Mutating a nanobody against a pRiA4b Orf3-like domain

The site poses a mixed chemical problem: a binder has to cover exposed hydrophobic side chains while also accommodating the acidic groups and backbone hydrogen-bonding partners among them. This surface, made mostly of strands and loops, belongs to a plasmid pRiA4b Orf3-like domain-containing protein from Thermodesulfobacteriota. Every structure and outcome here is computed, not measured.

The target sequence, which may be one domain of the protein: MAQVIKGVFPETKKTETKKDEKAVPSYVLRVSIAFSDPLIWRRIQVPGESTLAQLHDVIQQSMGWSDSHVHQFLVGKISYEPTMKSTVIRESKRFDEHKYKLFMLEEGMQFMFTYLYGAGEGWEHEITLEEVVLPARELKHPLIIAGERACPPETVGDIHEYQALLAASENPDSTTGNRLQDLAGHPDFDPALFDLEASQKRVSVLR

The starting nanobody: QVQLQESGGGLVQAGGSLRLSCAASGNTFFQISTGWYRQAPGKEREFVAAIFFTNKKHYADSVKGRFTISRDNAKNTVYLQMNSLKPEDTAVYYCASGSPTYWGQGTQVTVSS

Numbering is sequential along each chain and follows no antibody scheme. In the starting model, binder S33, A50 and F52 gather around target F35, whose backbone pairs with that of binder G98. Binder F29 and I32 lie against target F111 and M112, respectively, and binder S33 hydrogen-bonds to target E124. All mutations are in the binder. Each variant is made from, and compared with, the best design so far, called the reference.

Variant 1. F52Y adds a hydroxyl to a CDR2 ring that lies against target F35, E121, E124, I159 and H160. The variant is far superior by the score and becomes the reference. Y52 keeps contact with F35, E124 and H160 and takes over from binder H58 as the hydrogen-bond partner of H160. Binder F47 now meets that histidine too, while binder F29 leaves target F111. Tyrosine probably suits this spot because it combines aromatic packing with a well-placed polar tip.

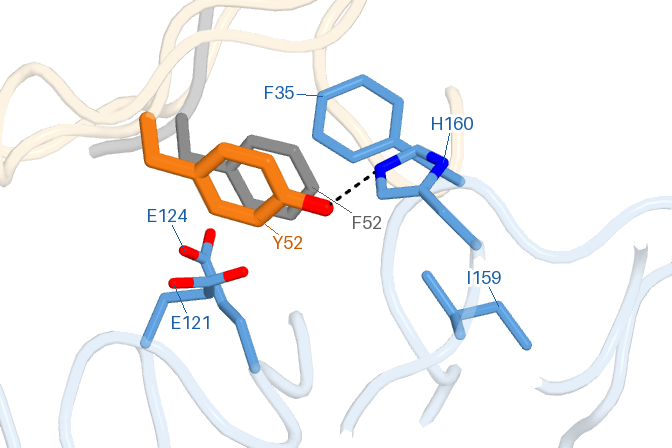
F52Y, with the old side chain in gray, the new one in orange, and target F35, E121, E124, I159 and H160 in blue. Throughout, dashed lines are the polar contacts of just the one model drawn; some don't hold up in repeat predictions, and the text doesn't count them.

Variant 2. F53V/K56R alters CDR2, where F53 touches target L74, I89 and L116, and K56 rests against target E121. By the score the pair is far superior, and both mutations enter the reference. V53 retains only L74, while R56 forms salt bridges with target E121 and D158. A broad guanidinium group spanning these carboxylates is a plausible source of the gain, but the smaller residue at 53 may also matter, and the effects cannot be separated.

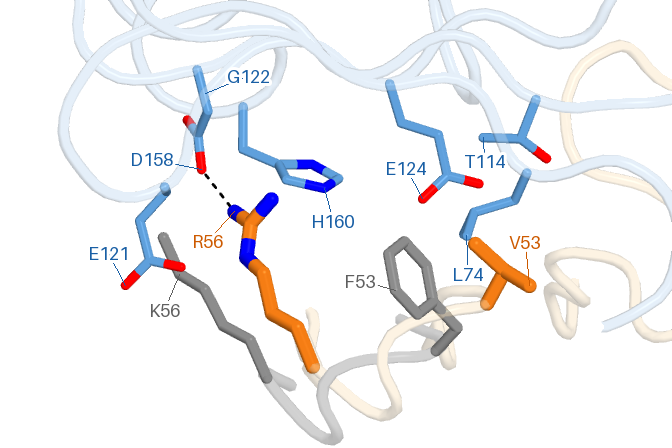
F53V/K56R among target L74, E121, E124, D158 and H160.

Variant 3. P100Y replaces a CDR3 proline that has no lasting contact with the target. This variant is superior by the score and is carried forward as the reference. Y100 lies along target F35, S36 and L39 and hydrogen-bonds to the S36 backbone, and binder T101 gains a hydrogen bond to target R30. The likely benefit is that an idle position now engages the target loop, although removing proline may also let CDR3 settle differently.

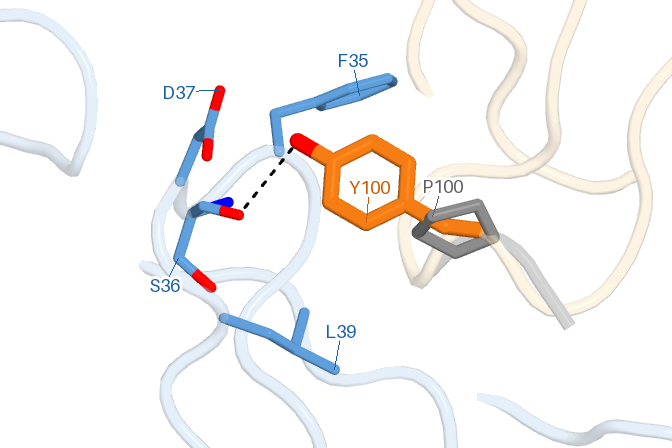
P100Y beside target F35, S36, D37 and L39.

Variant 4. S99N changes a CDR3 serine that sits against target E126 and hydrogen-bonds to it through both backbone and side chain. The score is essentially unchanged, so the reference stays. N99 keeps the packing and the backbone bond but loses the side-chain bond, which suggests that the serine hydroxyl contributes little.

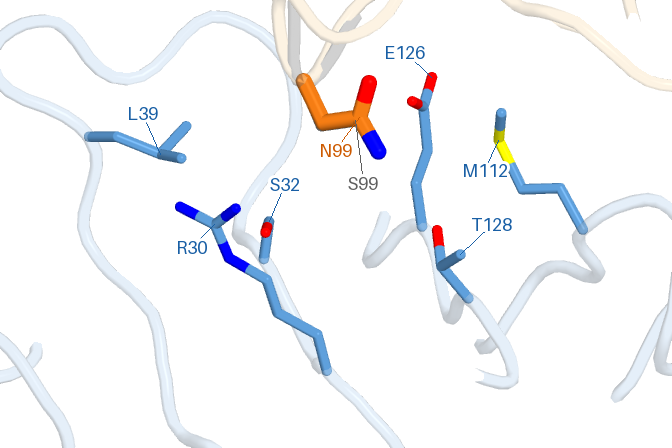
S99N with target R30, S32, E126 and T128.

Variant 5. F30Y modifies a CDR1 ring in contact with target G76 and F111. It scores about level with the reference and is not kept. Y30 preserves those contacts and reaches target G108, hydrogen-bonding to its backbone. The new bond may only repay the cost of taking the hydroxyl out of water.

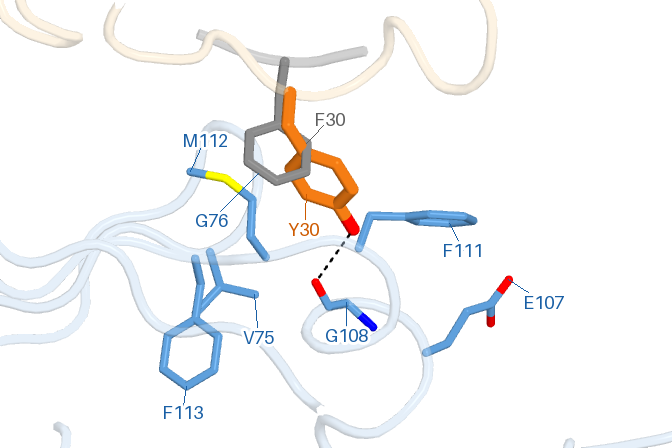
F30Y near target G76, G108, F111 and M112.

Variant 6. G35I puts a branched side chain on a CDR1 glycine that only grazes target F35. The result is inferior by the score, and glycine stays. Binder I35 does press against target F35, but the pose shifts and binder Y100 loses its packing with target F35 and S36, along with its bond to the S36 backbone. New links from binder R45 to target D37 and binder V53 to target E124 do not compensate. The added bulk probably takes up room that the target ring needs.

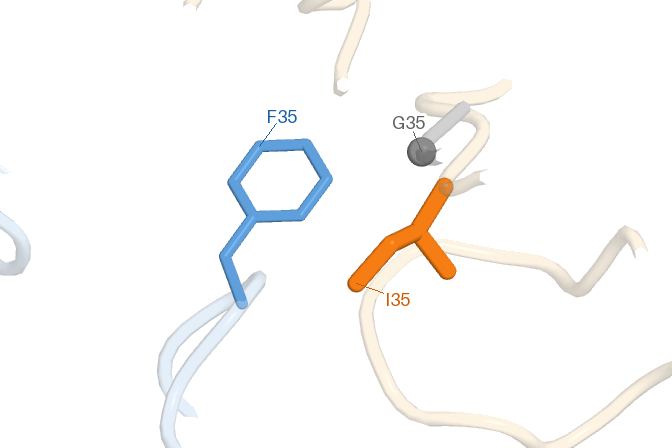
Binder G35I next to target F35.

Variant 7. T34I affects the neighboring CDR1 residue, which has only marginal contact with target F35. The variant is neither superior nor inferior by the score, and the reference holds. I34 is just as peripheral, so its extra hydrophobic surface seems to go unused. Binder T101 loses its hydrogen bond to target R30 at no evident cost.

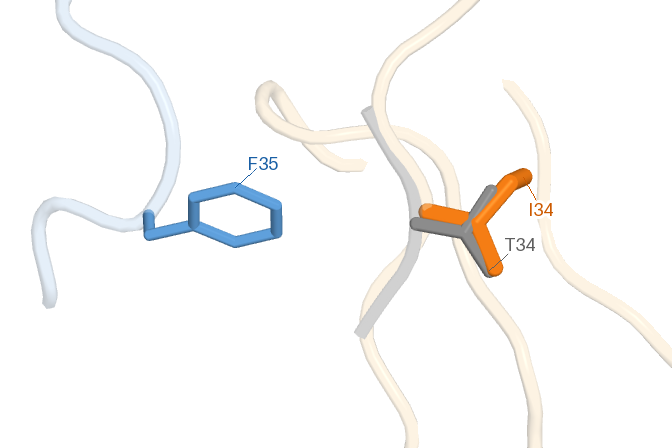
T34I and target F35.

Variant 8. T28D/Y100K changes CDR1 T28, which brushes target F111, and CDR3 Y100, which covers target F35, S36 and L39. The pair is comparable to the reference by the score and is not adopted. In a shifted pose, D28 has no stable contact, while K100 keeps the hydrogen bond to the S36 backbone and forms a salt bridge with target D37. These polar contacts may substitute for the lost ring packing, though the lysine is not tested alone.

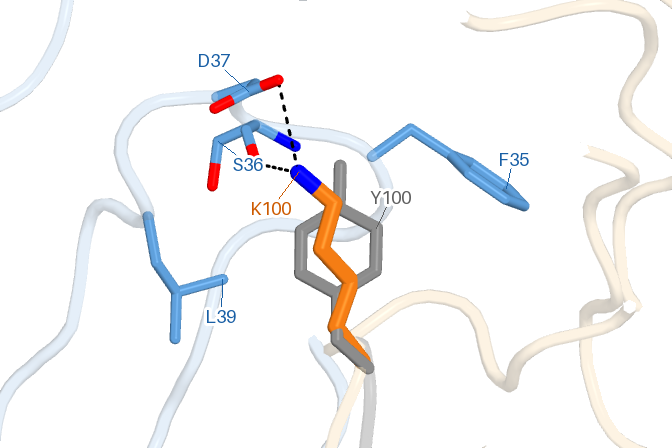
Y100K with target F35, S36, D37 and L39.

Variant 9. A50V/S97Y enlarges CDR2 A50, which sits against target F35, and CDR3 S97, which lightly contacts target M112 and E126. The score places this variant far below the reference, and it is dropped. V50 still meets F35, but Y97 finds no steady partner and the binder moves. Binder G98 loses its backbone bonds to target F35 and E126, and binder R56 loses its packing against target D158. Fresh contacts, including a bond from binder S99 to the F35 backbone, do not make up the loss. Crowding is a likely cause, from either mutation or both.

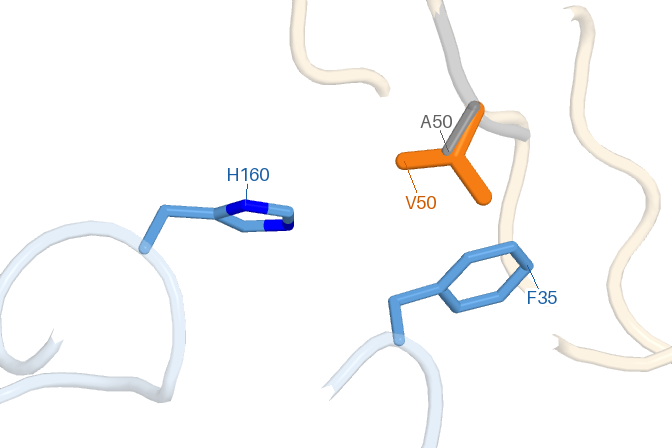
A50V near target F35 and H160, with the old binder laid onto the new pose.

Variant 10. N27G removes a CDR1 side chain that makes no persistent target contact. Little changes by the score, and N27 is retained. The glycine makes no steady contact either, as expected for a position outside the working interface.

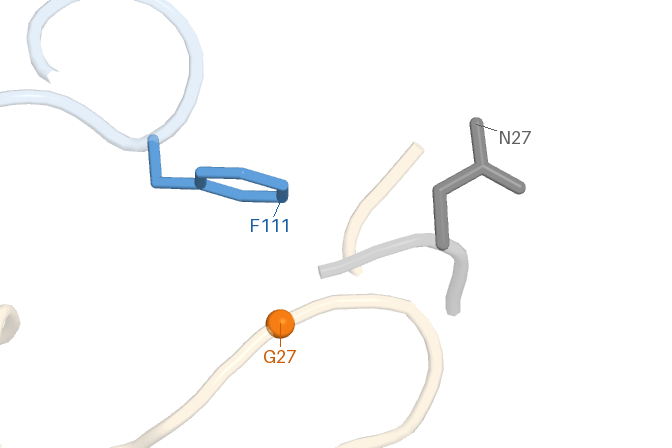
N27G and target F111, with the old binder superimposed on the new pose.

Variant 11. H58Y/T101S changes CDR2 H58, which leans on target H160, and CDR3 T101, which hydrogen-bonds to target R30. The variant roughly ties with the reference, which remains in place. Y58 still contacts H160, whereas S101 gives up the bond and only skims target T128. Packing of binder R56 against target D158 and of binder Y100 against target S36 also lapses. Either these contacts are minor or the larger ring offsets their loss.

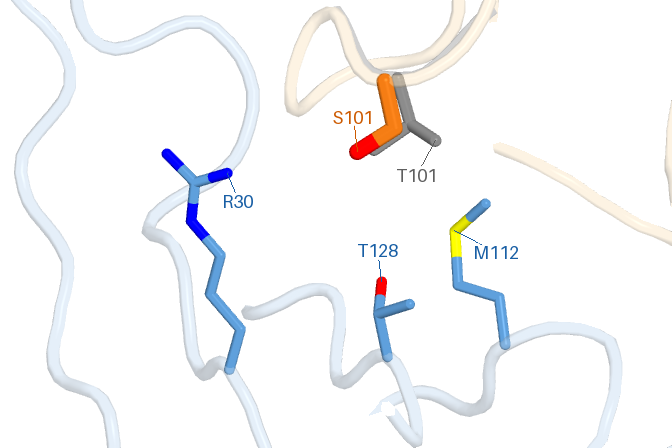
T101S among target R30, M112 and T128.

Variant 12. F29K places a charge in CDR1, where F29 has no stable target contact in the reference. The score is about the same, and the mutation is left behind. The pose shifts, with K29 just reaching target G76. The aromatic ring appears dispensable for predicted binding.

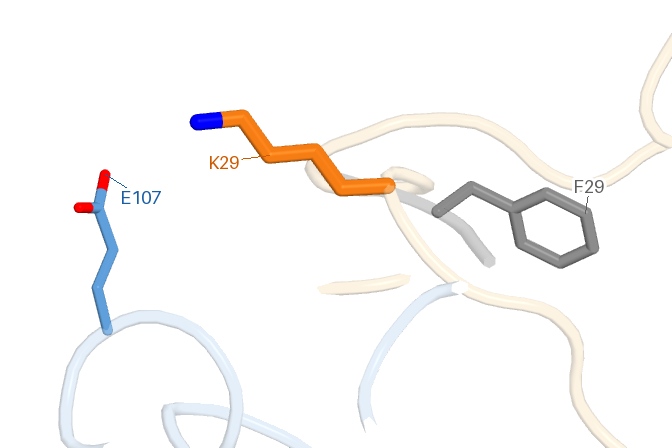
F29K and target E107, with the old binder overlaid on the new pose.

Variant 13. S99R puts a long cationic side chain in place of the CDR3 serine bonded to target E126. It is far inferior by the score and is discarded. R99 keeps the backbone bond to E126 and forms a salt bridge with target E130, but it also presses against target S32 and the positively charged R30. Binder Y100 loses its hold on target S36 and L39, while binder R45 pairs with target D37. Bulk and repulsion near R30 probably disturb CDR3 by more than the salt bridges repay.

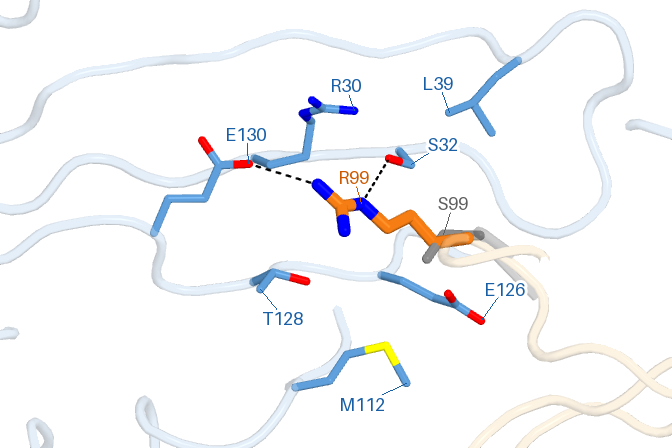
S99R with target R30, S32, L39, E126 and E130.

Variant 14. F29L swaps the unengaged CDR1 ring for a smaller aliphatic group. By the score it is on a par with the reference, which is kept. L29 makes only glancing contact with target F111, apparently too little to matter.

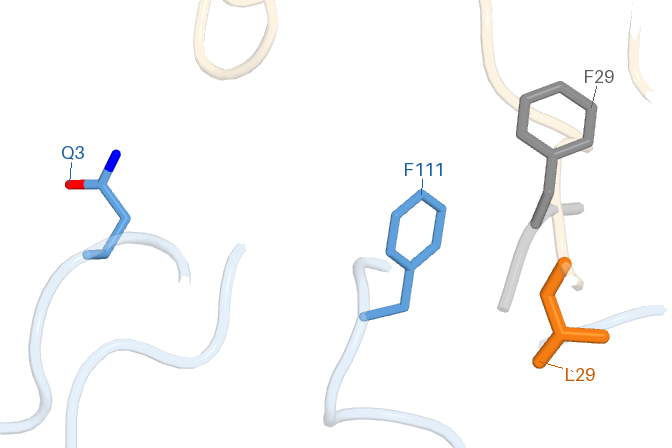
F29L with target Q3 and F111.

Variant 15. F30S/S99D replaces the CDR1 ring that touches target G76 and F111, and the CDR3 serine bonded to target E126. There is no clear change by the score, and neither mutation is kept. Binder S30 stays against F111 and hydrogen-bonds to its backbone. D99 retains the backbone bond to E126 and forms a salt bridge with target R30, but its carboxylate lies near that of E126. Attraction and repulsion may cancel, though the two mutations could also offset each other.

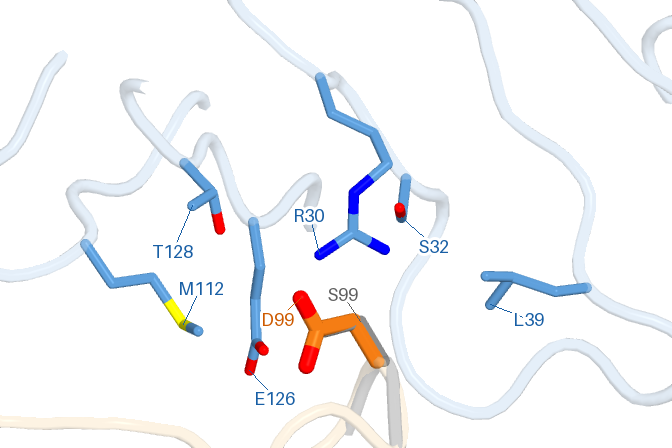
S99D among target R30, S32, E126 and T128.

Variant 16. T54R lengthens a CDR2 residue that rests on target L116. The variant scores much like the reference and does not replace it. R54 keeps that contact and hydrogen-bonds to target Q72, while binder R56 loses its packing against target D158. This may amount to an even trade.

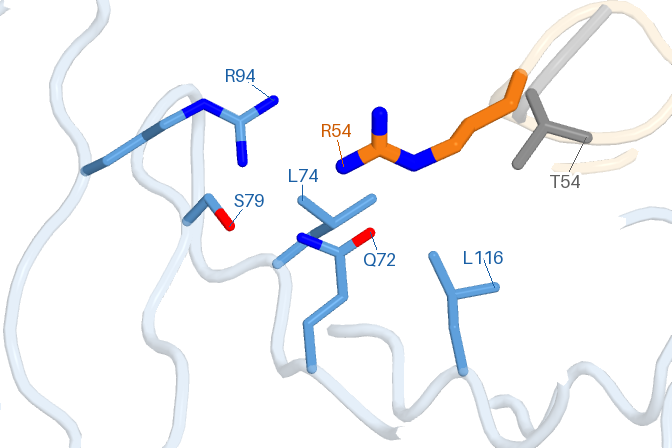
T54R near target Q72, L74 and L116.

Variant 17. S99I substitutes a branched hydrophobic residue for the CDR3 serine that bonds to target E126. The outcome is neutral by the score, so serine remains. I99 contacts target S32, L39 and E126 in a shifted pose. The bonds from binder G98 to E126 and binder T101 to target R30 disappear, and the binder V53 backbone gains one to target E124. New packing plausibly balances the lost polar contacts.

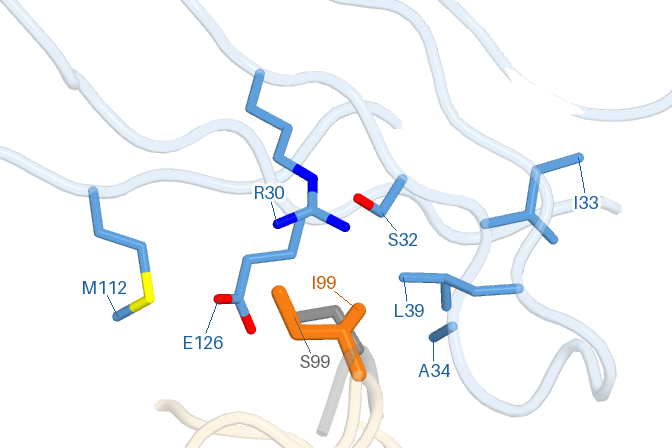
S99I with target R30, S32, L39 and E126.

Variant 18. F29Y adds a hydroxyl to the CDR1 ring that lacks a steady target partner. It is about equal by the score, and the reference stands. Y29 only brushes target G76 and K77. Like lysine and leucine here, it seems to engage the target too lightly to have an effect.

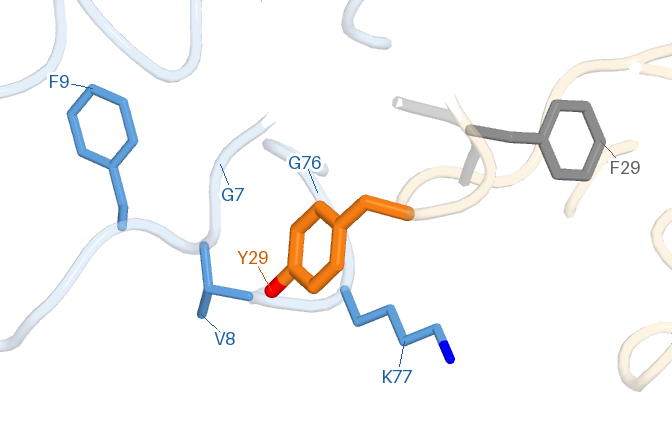
F29Y near target G76 and K77, with the old binder laid onto the new pose.

The best design overall is variant 3, which carries F52Y/F53V/K56R/P100Y. It is far superior to the start by the score, and its interface is predicted with confidence.

Its sequence: QVQLQESGGGLVQAGGSLRLSCAASGNTFFQISTGWYRQAPGKEREFVAAIYVTNRKHYADSVKGRFTISRDNAKNTVYLQMNSLKPEDTAVYYCASGSYTYWGQGTQVTVSS

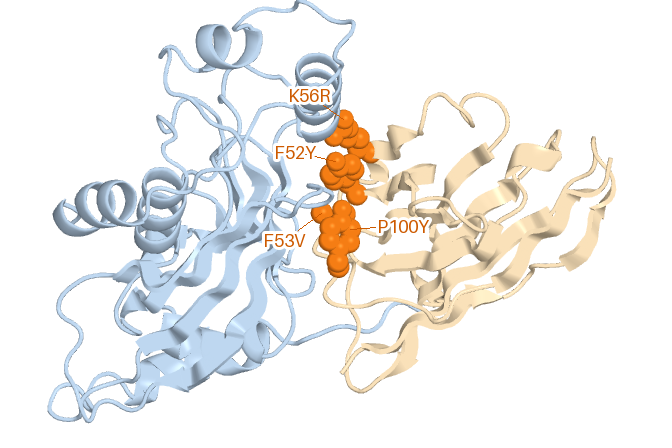
The whole final complex, with the target in pale blue, the binder in pale orange and the side chains that differ from the start as orange spheres.

The predictions favor a binder that surrounds target F35 without crowding it. Binder S33, A50, Y52 and Y100 pack around that residue, and binder G98 pairs with its backbone. In CDR2 they favor tyrosine at 52, which can both pack and hydrogen-bond at target H160, and valine at 53 together with an arginine at 56 that bridges target E121 and D158. At binder position 100 they favor a side chain that hydrogen-bonds to the target S36 backbone, as tyrosine does and as lysine does alongside T28D. Binder V2, F30, I32 and Y102 cover the hydrophobic patch at target F111 and M112, although serine at 30 is tolerated in combination with S99D.

The predictions disfavor isoleucine at binder position 35, the joint enlargement of 50 and 97, and arginine at 99 beside target R30, even though 99 accepts several shorter side chains. The substitutions tried at binder 27, 29, 34 and 54 make little difference. An added hydrogen bond or salt bridge does not by itself improve predicted binding, and it appears to be a poor exchange for the binder's hold on the loop around target F35 and S36.